Engineer: The target is a LytTr DNA-binding domain-containing protein from Paenibacillus: MKLLTVKMHGRTGEDSDFVLLDLINEVNAIDLWDRTKNSSSVLAFHTARGSYLALTTLSDIAKAWEQYGFTLVGKDIVINQNRVDNIKAIDNNGSVVTFVDGMHCNVKKQI

The starting nanobody is: QVQLQESGGGLVQAGGSLRLSCAASGNTDSIDIIGWYRQAPGKEREFVAGIARGLTNYADSVKGRFTISRDNAKNTVYLQMNSLKPEDTAVYYCAALSVDEDVRYWGQGTQVTVSS

This is the structural model for those sequences.
């Protein structure tokens, strides 16, 4: 599965800013890029190579891709379960998810 | 700010073709990705096609039948729709992502109706 994306950071204005991202094999987590109220609908795709933005909506991902290991955690983050290495609880404040490539993220819900 | 204006929708028989246009105006240099969504009655809005520079991406349901292209001189993106099916009937929306403006823009939509 490929998705047309643009780099979240480090854009040079050149073609290398744009990537056909391999969702199944590269993407660890997907969440909302929450810079403003208007950006709450913009999804961020997090990989070991960096984070990327796309036109894709949360509805495109949550239902259609659940069979490929993408699981909605809470209301606002999708985790690729096939890339999870470790999950460690943080007292009453949630969990740290570590992925097979060394990336990690905090989830506000204990899992 | 970016404004998106769709055109080219209409009624067509199955097997026919239509070409949609999306004219962008305003701060068009800020647009990173632009493309098309569609929404059929009673269904959720779904991705159709996107373009950024020389890269394109299509939904599986339209791959091989639809072609997205861009005319940078006119700030216009096209969706060539061939071999149309009744299942392609929907309101088609142009959409654009601007990372620096932290926003996704939508057009007002254009109706495409494919009769059998």
């Amino acid at each position: 599965m490929k998705l047309l994306t643009v780099k979240m950071h480090g854009r040079t204005g050149e073609d290398s800013d744009f990537v056909l991202l391999d969702l199944i094999n590269e993407v660890n987590a997907i969440d909302l890029w929450d810079r403003t109220k208007n950006s709450s609908s913009v999804l961020a795709f997090h990989t070991a190579r960096g984070s990327y933005l796309a036109l894709t909506t949360l509805s495109d991902i949550a239902k259609a891709w659940e069979q490929y290991g993408f699981t909605l955690v809470g209301k606002d983050i999708v985790i690729n379960q096939n890339r999870v290495d470790n999950i460690k609880a943080i007292d009453n404040n949630g969990s740290v998810v570590t992925f097979v490539d060394g990336m990690h993220c905090n989830v506000k819900k204990q899992i | 700010q970016v404004q998106l204006q769709e055109s080219g929708g209409g009624l067509v028989q199955a097997g026919g073709s239509l070409r949609l246009s999306c004219a962008a105006s305003g701060n068009t240099d800020s647009i990173d990705i632009i493309g098309w969504y569609r929404q059929a009655p009673g269904k959720e809005r779904e991705f159709v096609a996107g373009i950024a520079r020389g890269l394109t991406n299509y939904a599986d349901s339209v791959k091989g039948r639809f072609t997205i292209s861009r005319d940078n001189a006119k700030n216009t993106v096209y969706l060539q729709m061939n071999s149309l099916k009744p299942e392609d009937t929907a309101v088609y929306y142009c959409a654009a992502l601007s990372v620096d403006e932290d926003v996704r823009y939508w057009g007002q939509g254009t109706q495409v109706t494919v009769s059998s």

What does the site look like?

Analyst: Every structure and binding outcome here is computed, with nothing measured. Numbering runs sequentially along each chain. The target offers a hydrophobic surface of Leu4, Val6, Phe18, Leu20, Trp33, Val42, Leu53 and Leu55, alongside charged Arg11, Asp15, Asp60 and Lys63.

Engineer: Binder Gly50 grazes target Leu4, Ala52 rests on Leu4 and Phe18, and Val99 on Arg11, Trp33 and Leu53. Is G50F/A52I/V99I tighter, looser or the same?

Analyst: Far looser, by prediction, with no reliable pose. Every change adds bulk, so crowding is plausible.

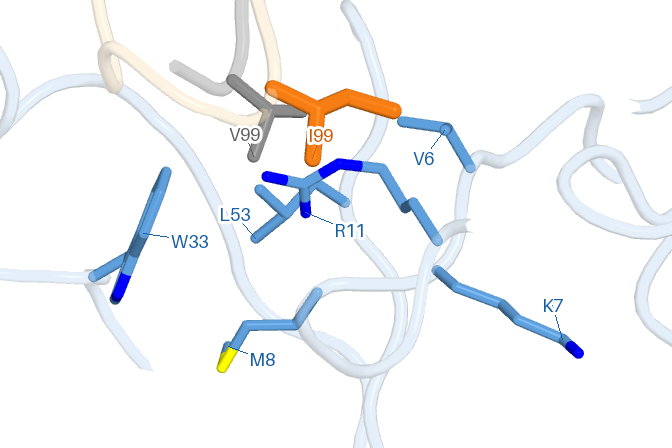
V99I laid onto the earlier pose near target Arg11, Trp33 and Leu53, with the old side chain gray, the new orange and the target blue. Here and below, any dashes link polar atoms that lie close in one sampled model; the discussion ignores those that don't recur across predictions.

Engineer: Binder Asp100 pairs with target Arg11, while Arg104 hydrogen-bonds to Ser41, Leu55 and Thr56. How does D100W/R104H compare with the running best?

Analyst: Predicted binding is much worse, and the placement is uncertain. Rings may fit poorly where these polar side chains sit.

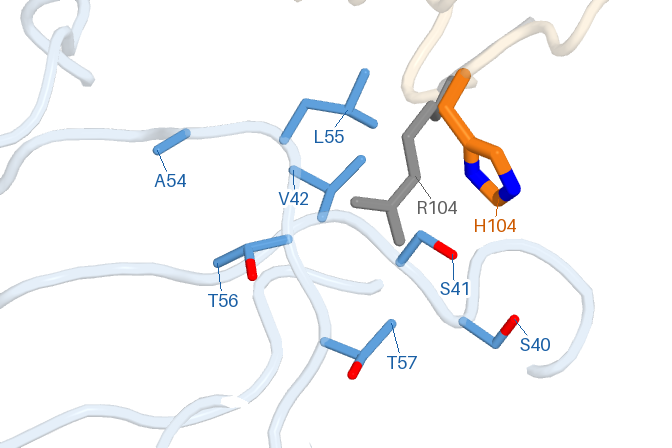
R104H near target Ser41, Leu55 and Thr56.

Engineer: G50M/R53N/L55Y replaces binder Gly50, beside target Leu4; Arg53, paired with Asp15; and Leu55, against Leu4, Phe18, Val19 and Leu20. Does it at least match the running best?

Analyst: No, it is predicted to fall far short, without a settled pose. Methionine or tyrosine may be awkward near target Leu4.

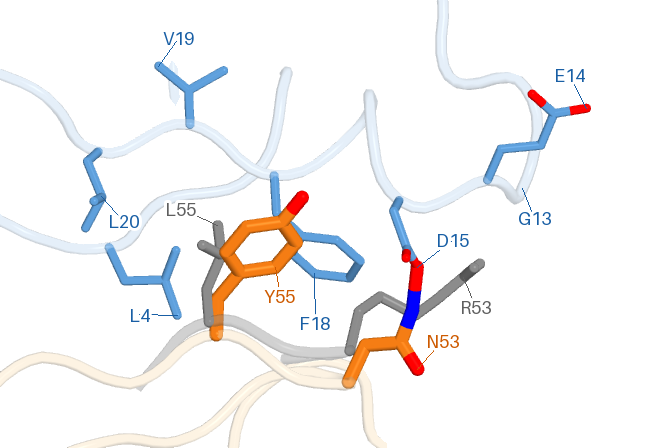
L55Y and R53N near target Leu4, Asp15 and Phe18.

Engineer: Binder Asp32 touches target Val6 and Phe18, Gly50 skims Leu4, and Val99 meets Arg11, Trp33 and Leu53. Is D32W/G50E/V99P enhancing, neutral or detrimental?

Analyst: About neutral in the model, so the starting design stays. Binder Trp32 also reaches target Arg11 and Asp17, and Glu50 hydrogen-bonds to Leu4's backbone, but Pro99 keeps only Arg11. Gains and losses may cancel, and position 50 apparently has room for more than glycine.

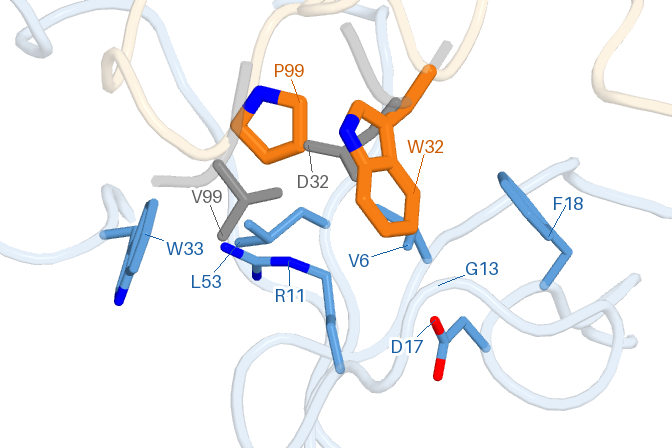
V99P and D32W near target Arg11, Phe18 and Trp33.

Engineer: Binder Ile33 covers target Leu4, Thr5, Val6 and Leu55, Arg53 pairs with Asp15, Asn57 brushes Leu20, and Leu97 covers Val42, Leu53, Ala54 and Leu55. Your verdict on I33T/R53I/N57Q/L97I?

Analyst: Much looser in the prediction, with no dependable pose. Making position 33 polar and reshaping 97 could disrupt central hydrophobic packing.

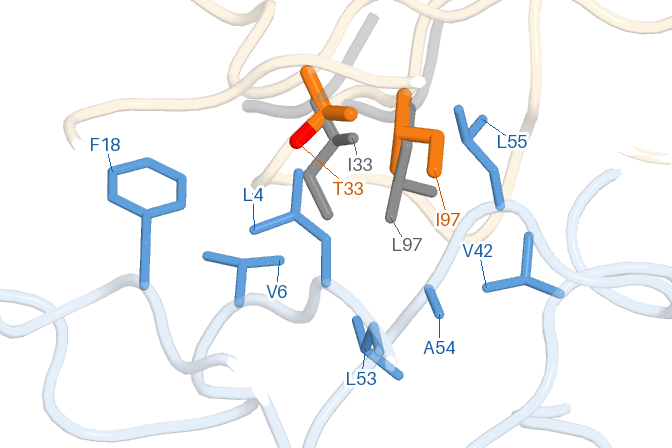
I33T and L97I laid onto the earlier pose near target Leu4, Val42 and Leu55.

Engineer: Binder Arg53 touches target Gly13, Asp15 and Phe18, and Arg104 bonds to Ser41, Leu55 and Thr56. How does R53G/R104I compare?

Analyst: It is predicted to bind better and becomes the running best. Binder Gly53 gives up the salt bridge, and Ile104 keeps only the packing on target Leu55. Exposed polar bonds compete with water, so hydrophobic cover may be worth more, though neither change is tested alone.

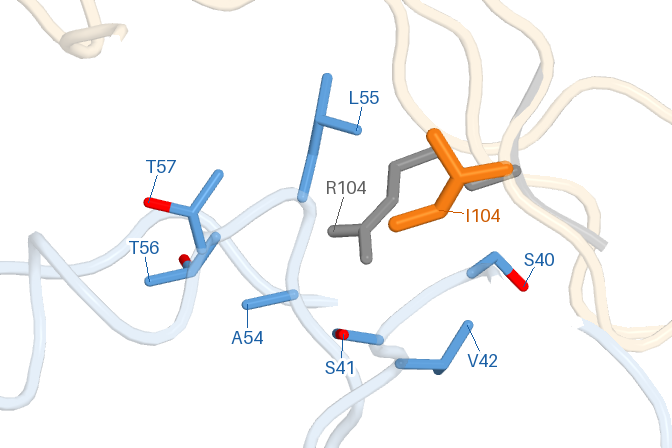
R104I near target Ser41, Leu55 and Thr56.

Engineer: Binder Ala52 and Leu55 both lean on target Leu4 and Phe18, and Asp100 pairs with Arg11. Does A52V/L55H/D100G hold the running best's level?

Analyst: No, the model puts it far below and cannot place it reliably. This again suggests trouble with a branched residue at binder position 52 or a ring at 55.

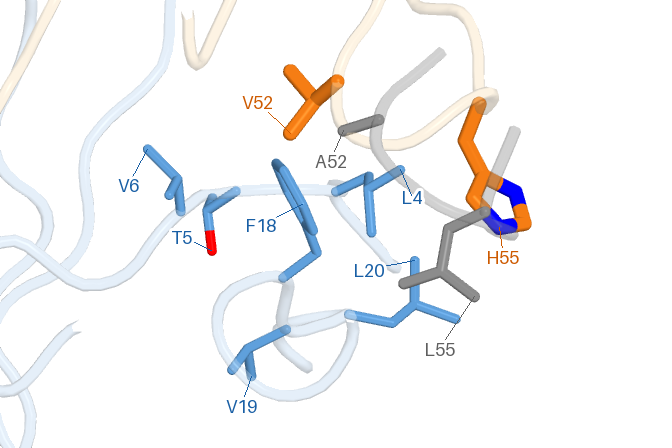
A52V and L55H near target Leu4, Phe18 and Leu20.

Engineer: Binder Leu55 lies on target Leu4, Phe18, Val19 and Leu20, Asp102 on Trp33 and Asp34, and Val103 just reaches Ser40 and Val42. How would you classify L55K/D102N/V103S?

Analyst: Enhancing, by prediction, and it is carried forward. Binder Lys55 packs on target Phe18, pairs with Asp15 and hydrogen-bonds to both their backbones. Asn102 keeps Trp33 without the like charge beside Asp34, while Ser103 contributes little contact. Better charge matching probably helps.

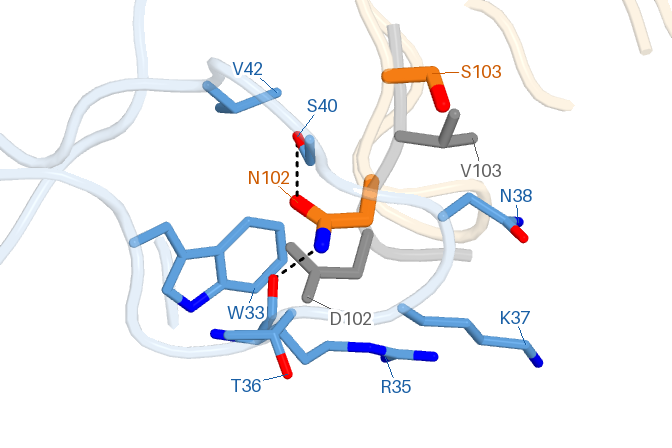
D102N and V103S near target Trp33, Ser40 and Val42.

Engineer: Binder Asn102 rests on target Trp33, Ser103 grazes Val42, and Ile104 covers Leu55. Is N102E/S103Y/I104A tighter, looser or the same?

Analyst: Looser, as modelled. Binder Glu102 adds target Arg35 and Tyr103 reaches Lys37, but Ala104 hardly meets Leu55, and binder Ile33 loses it too. Uncovering that leucine may outweigh the additions.

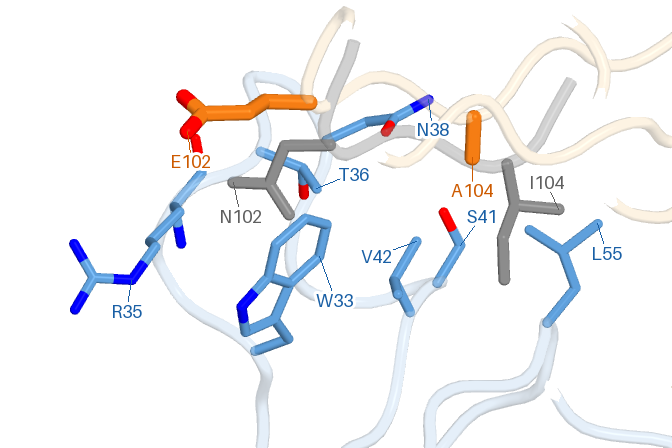
N102E and I104A near target Trp33, Arg35 and Leu55.

Engineer: N102G/I104R alters those same binder contacts with target Trp33 and Leu55. How does it compare?

Analyst: Predicted binding is worse. Binder Arg104 bonds to the backbones of target Ser41 and Thr56, but Gly102 only skims Trp33, and binder Ile33 again leaves target Leu55. The hydrogen bonds seem not to repay the lost packing.

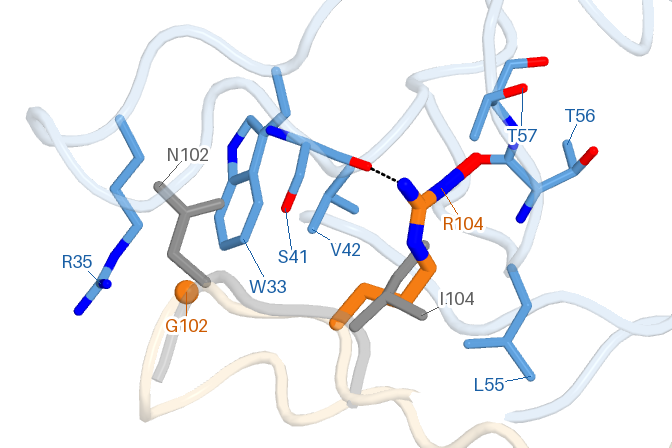
I104R and N102G near target Trp33, Ser41 and Leu55.

Engineer: Binder Ile34 brushes target Leu55, Leu97 and Ile104 press on it, and Gly54's backbone bonds to Asp15. Does I34V/G54L/L97A/I104L at least equal the running best?

Analyst: No, it is predicted to be much weaker, with no trustworthy pose. Alanine at 97 could leave a hollow, though the other changes may share the blame.

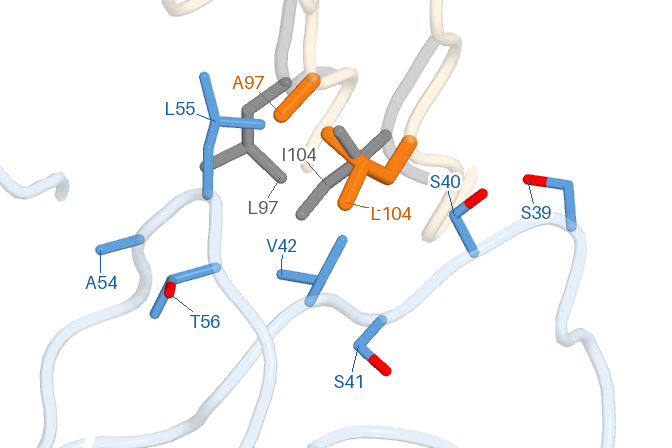
I104L and L97A near target Val42, Ala54 and Leu55.

Engineer: Binder Asp29 has no lasting contact, Ala52 meets target Leu4 and Phe18, Asn57 bonds to Lys2's backbone and touches Leu20, and Asp100 pairs with Arg11. Classify D29S/A52G/N57T/D100E.

Analyst: Enhancing in the prediction, making it the running best. Binder Thr57 and Lys55 now pack on target Leu4, and Asp32 and Ile33 on Phe18. Gly52 makes little contact, Ser29 and Glu100 none that lasts, and the salt bridges to target Arg11 and Asp15 disappear. Glycine may let its neighbours settle closer.

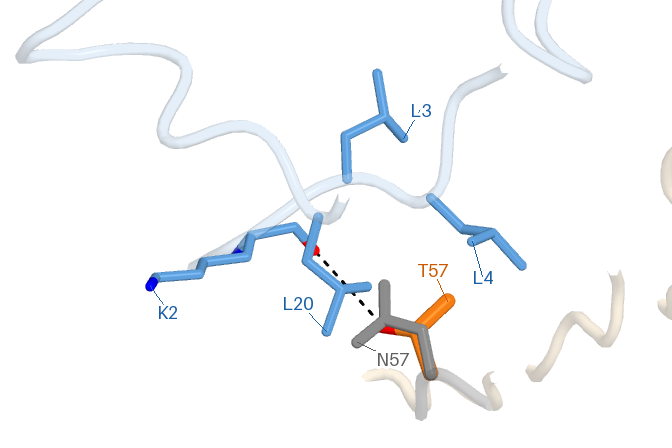
N57T near target Lys2, Leu4 and Leu20.

Engineer: Binder Ala59 has no stable contact, Asn102 touches target Trp33, and Ser103 skims Ser39, Ser40 and Val42. Your verdict on A59M/N102I/S103N?

Analyst: Looser, the model predicts. Binder Ile102 keeps target Trp33, Asn103 remains marginal and Met59 stays clear. Binder Arg45 loses its salt bridge to target Asp60, but the local contacts don't explain the drop.

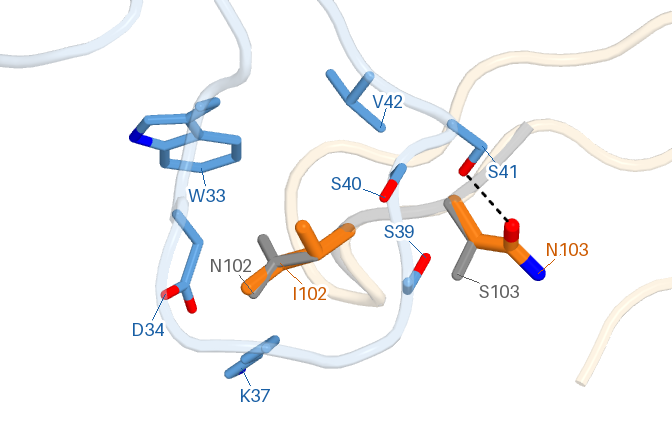
N102I and S103N near target Trp33, Ser39 and Val42.

Engineer: Binder Ile33 spans target Leu4, Thr5, Val6, Phe18 and Leu55, while Ile104 covers Leu55 and Thr56. How does I33L/I104H compare?

Analyst: Predicted binding is far worse. Binder Leu33 keeps everything except target Leu55, and His104 shifts to Ser40, Ser41 and Val42. Binder Ala95 also leaves target Leu55, and although Tyr37 gains it, thinner cover there is the likely cost.

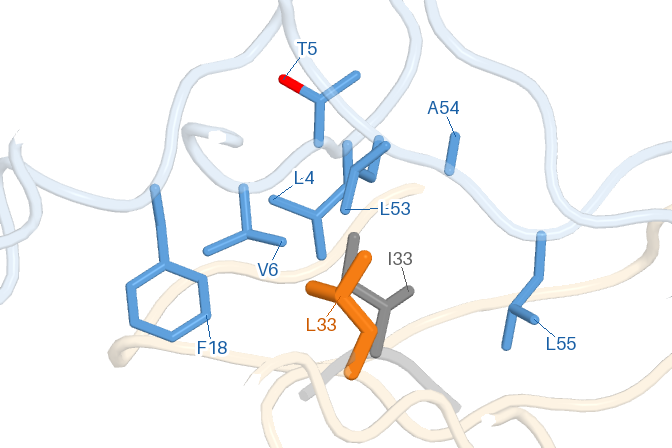
I33L near target Leu4, Phe18 and Leu55.

Engineer: Binder Lys55 lies on target Leu4, Phe18 and Leu20 and bonds to the Asp15 and Phe18 backbones. Asn102 meets Trp33, and Ile104 Leu55 and Thr56. Does K55L/N102E/I104E match the running best or better?

Analyst: No, it falls far short in the prediction. Binder Glu102 pairs with target Arg35 and Glu104 bonds to Ser41, but binder Leu55 cannot make lysine's hydrogen bonds. Binder Ile33 loses target Leu55, and Arg45 loses Asp60. Those losses, plus a charge against target Leu55, probably dominate.

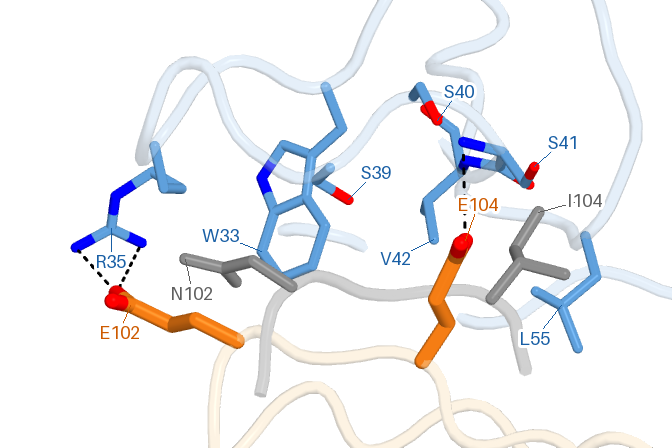
I104E and N102E near target Arg35, Ser41 and Leu55.

Engineer: Binder Asp32 touches target Phe18, Ala96 grazes Leu55, Leu97 covers Val42, Leu53, Ala54 and Leu55, and Ser103 skims Val42. Classify D32G/A96P/L97V/S103G.

Analyst: Strongly detrimental, as predicted, with no clear pose. Valine may not fill leucine's space, and proline could distort the base of CDR3.

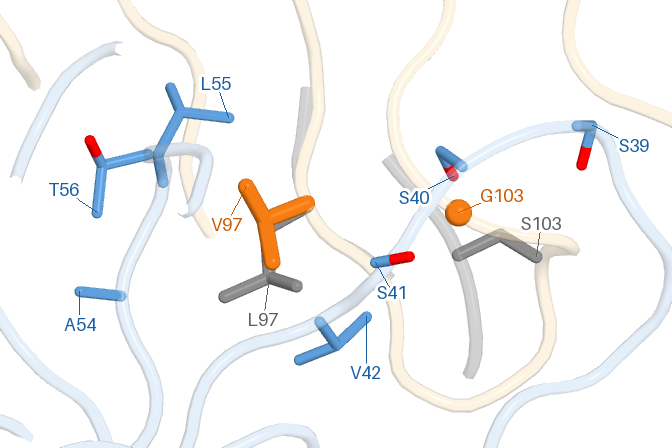
L97V and S103G laid onto the earlier pose near target Val42, Ala54 and Leu55.

Engineer: Which design is best overall?

Analyst: The one combining R53G/R104I, L55K/D102N/V103S and D29S/A52G/N57T/D100E. Its modelled interface is confident, and it is predicted to bind far better than the start: QVQLQESGGGLVQAGGSLRLSCAASGNTSSIDIIGWYRQAPGKEREFVAGIGGGKTTYADSVKGRFTISRDNAKNTVYLQMNSLKPEDTAVYYCAALSVEENSIYWGQGTQVTVSS

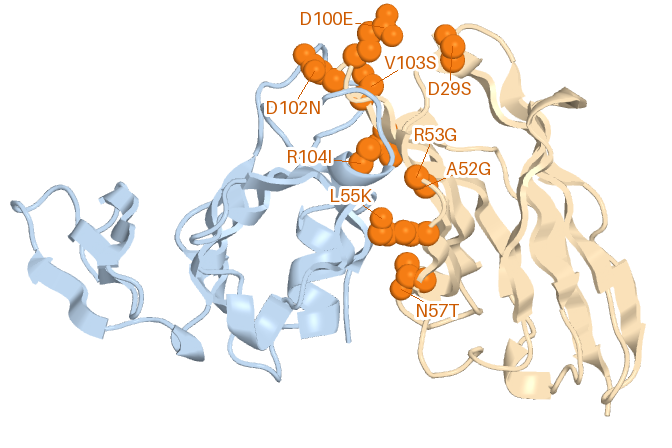
The final complex, with the target pale blue, the binder pale orange and side chains that differ from the start as orange spheres.

Engineer: What does this target want from a binder?

Analyst: The predictions favor hydrophobic cover of target Leu55 by binder Ile33, Leu97 and Ile104. Over target Leu4 and Phe18, they favor glycines at binder 52 and 53, Thr57, and Lys55, whose chain packs while its tip hydrogen-bonds. Binder Val99 and neutral Asn102 meet target Trp33. In the framework, Tyr37 bonds to target Leu55 and Thr56, Glu44 pairs with Lys63, and Arg45 with Asp60.

They disfavor replacing binder Leu97, branching at 52, rings at 55, and trading packing at 102 and 104 for polar bonds. Salt bridges to target Arg11 and Asp15 appear dispensable. Because changes always come in groups, each preference is an inference.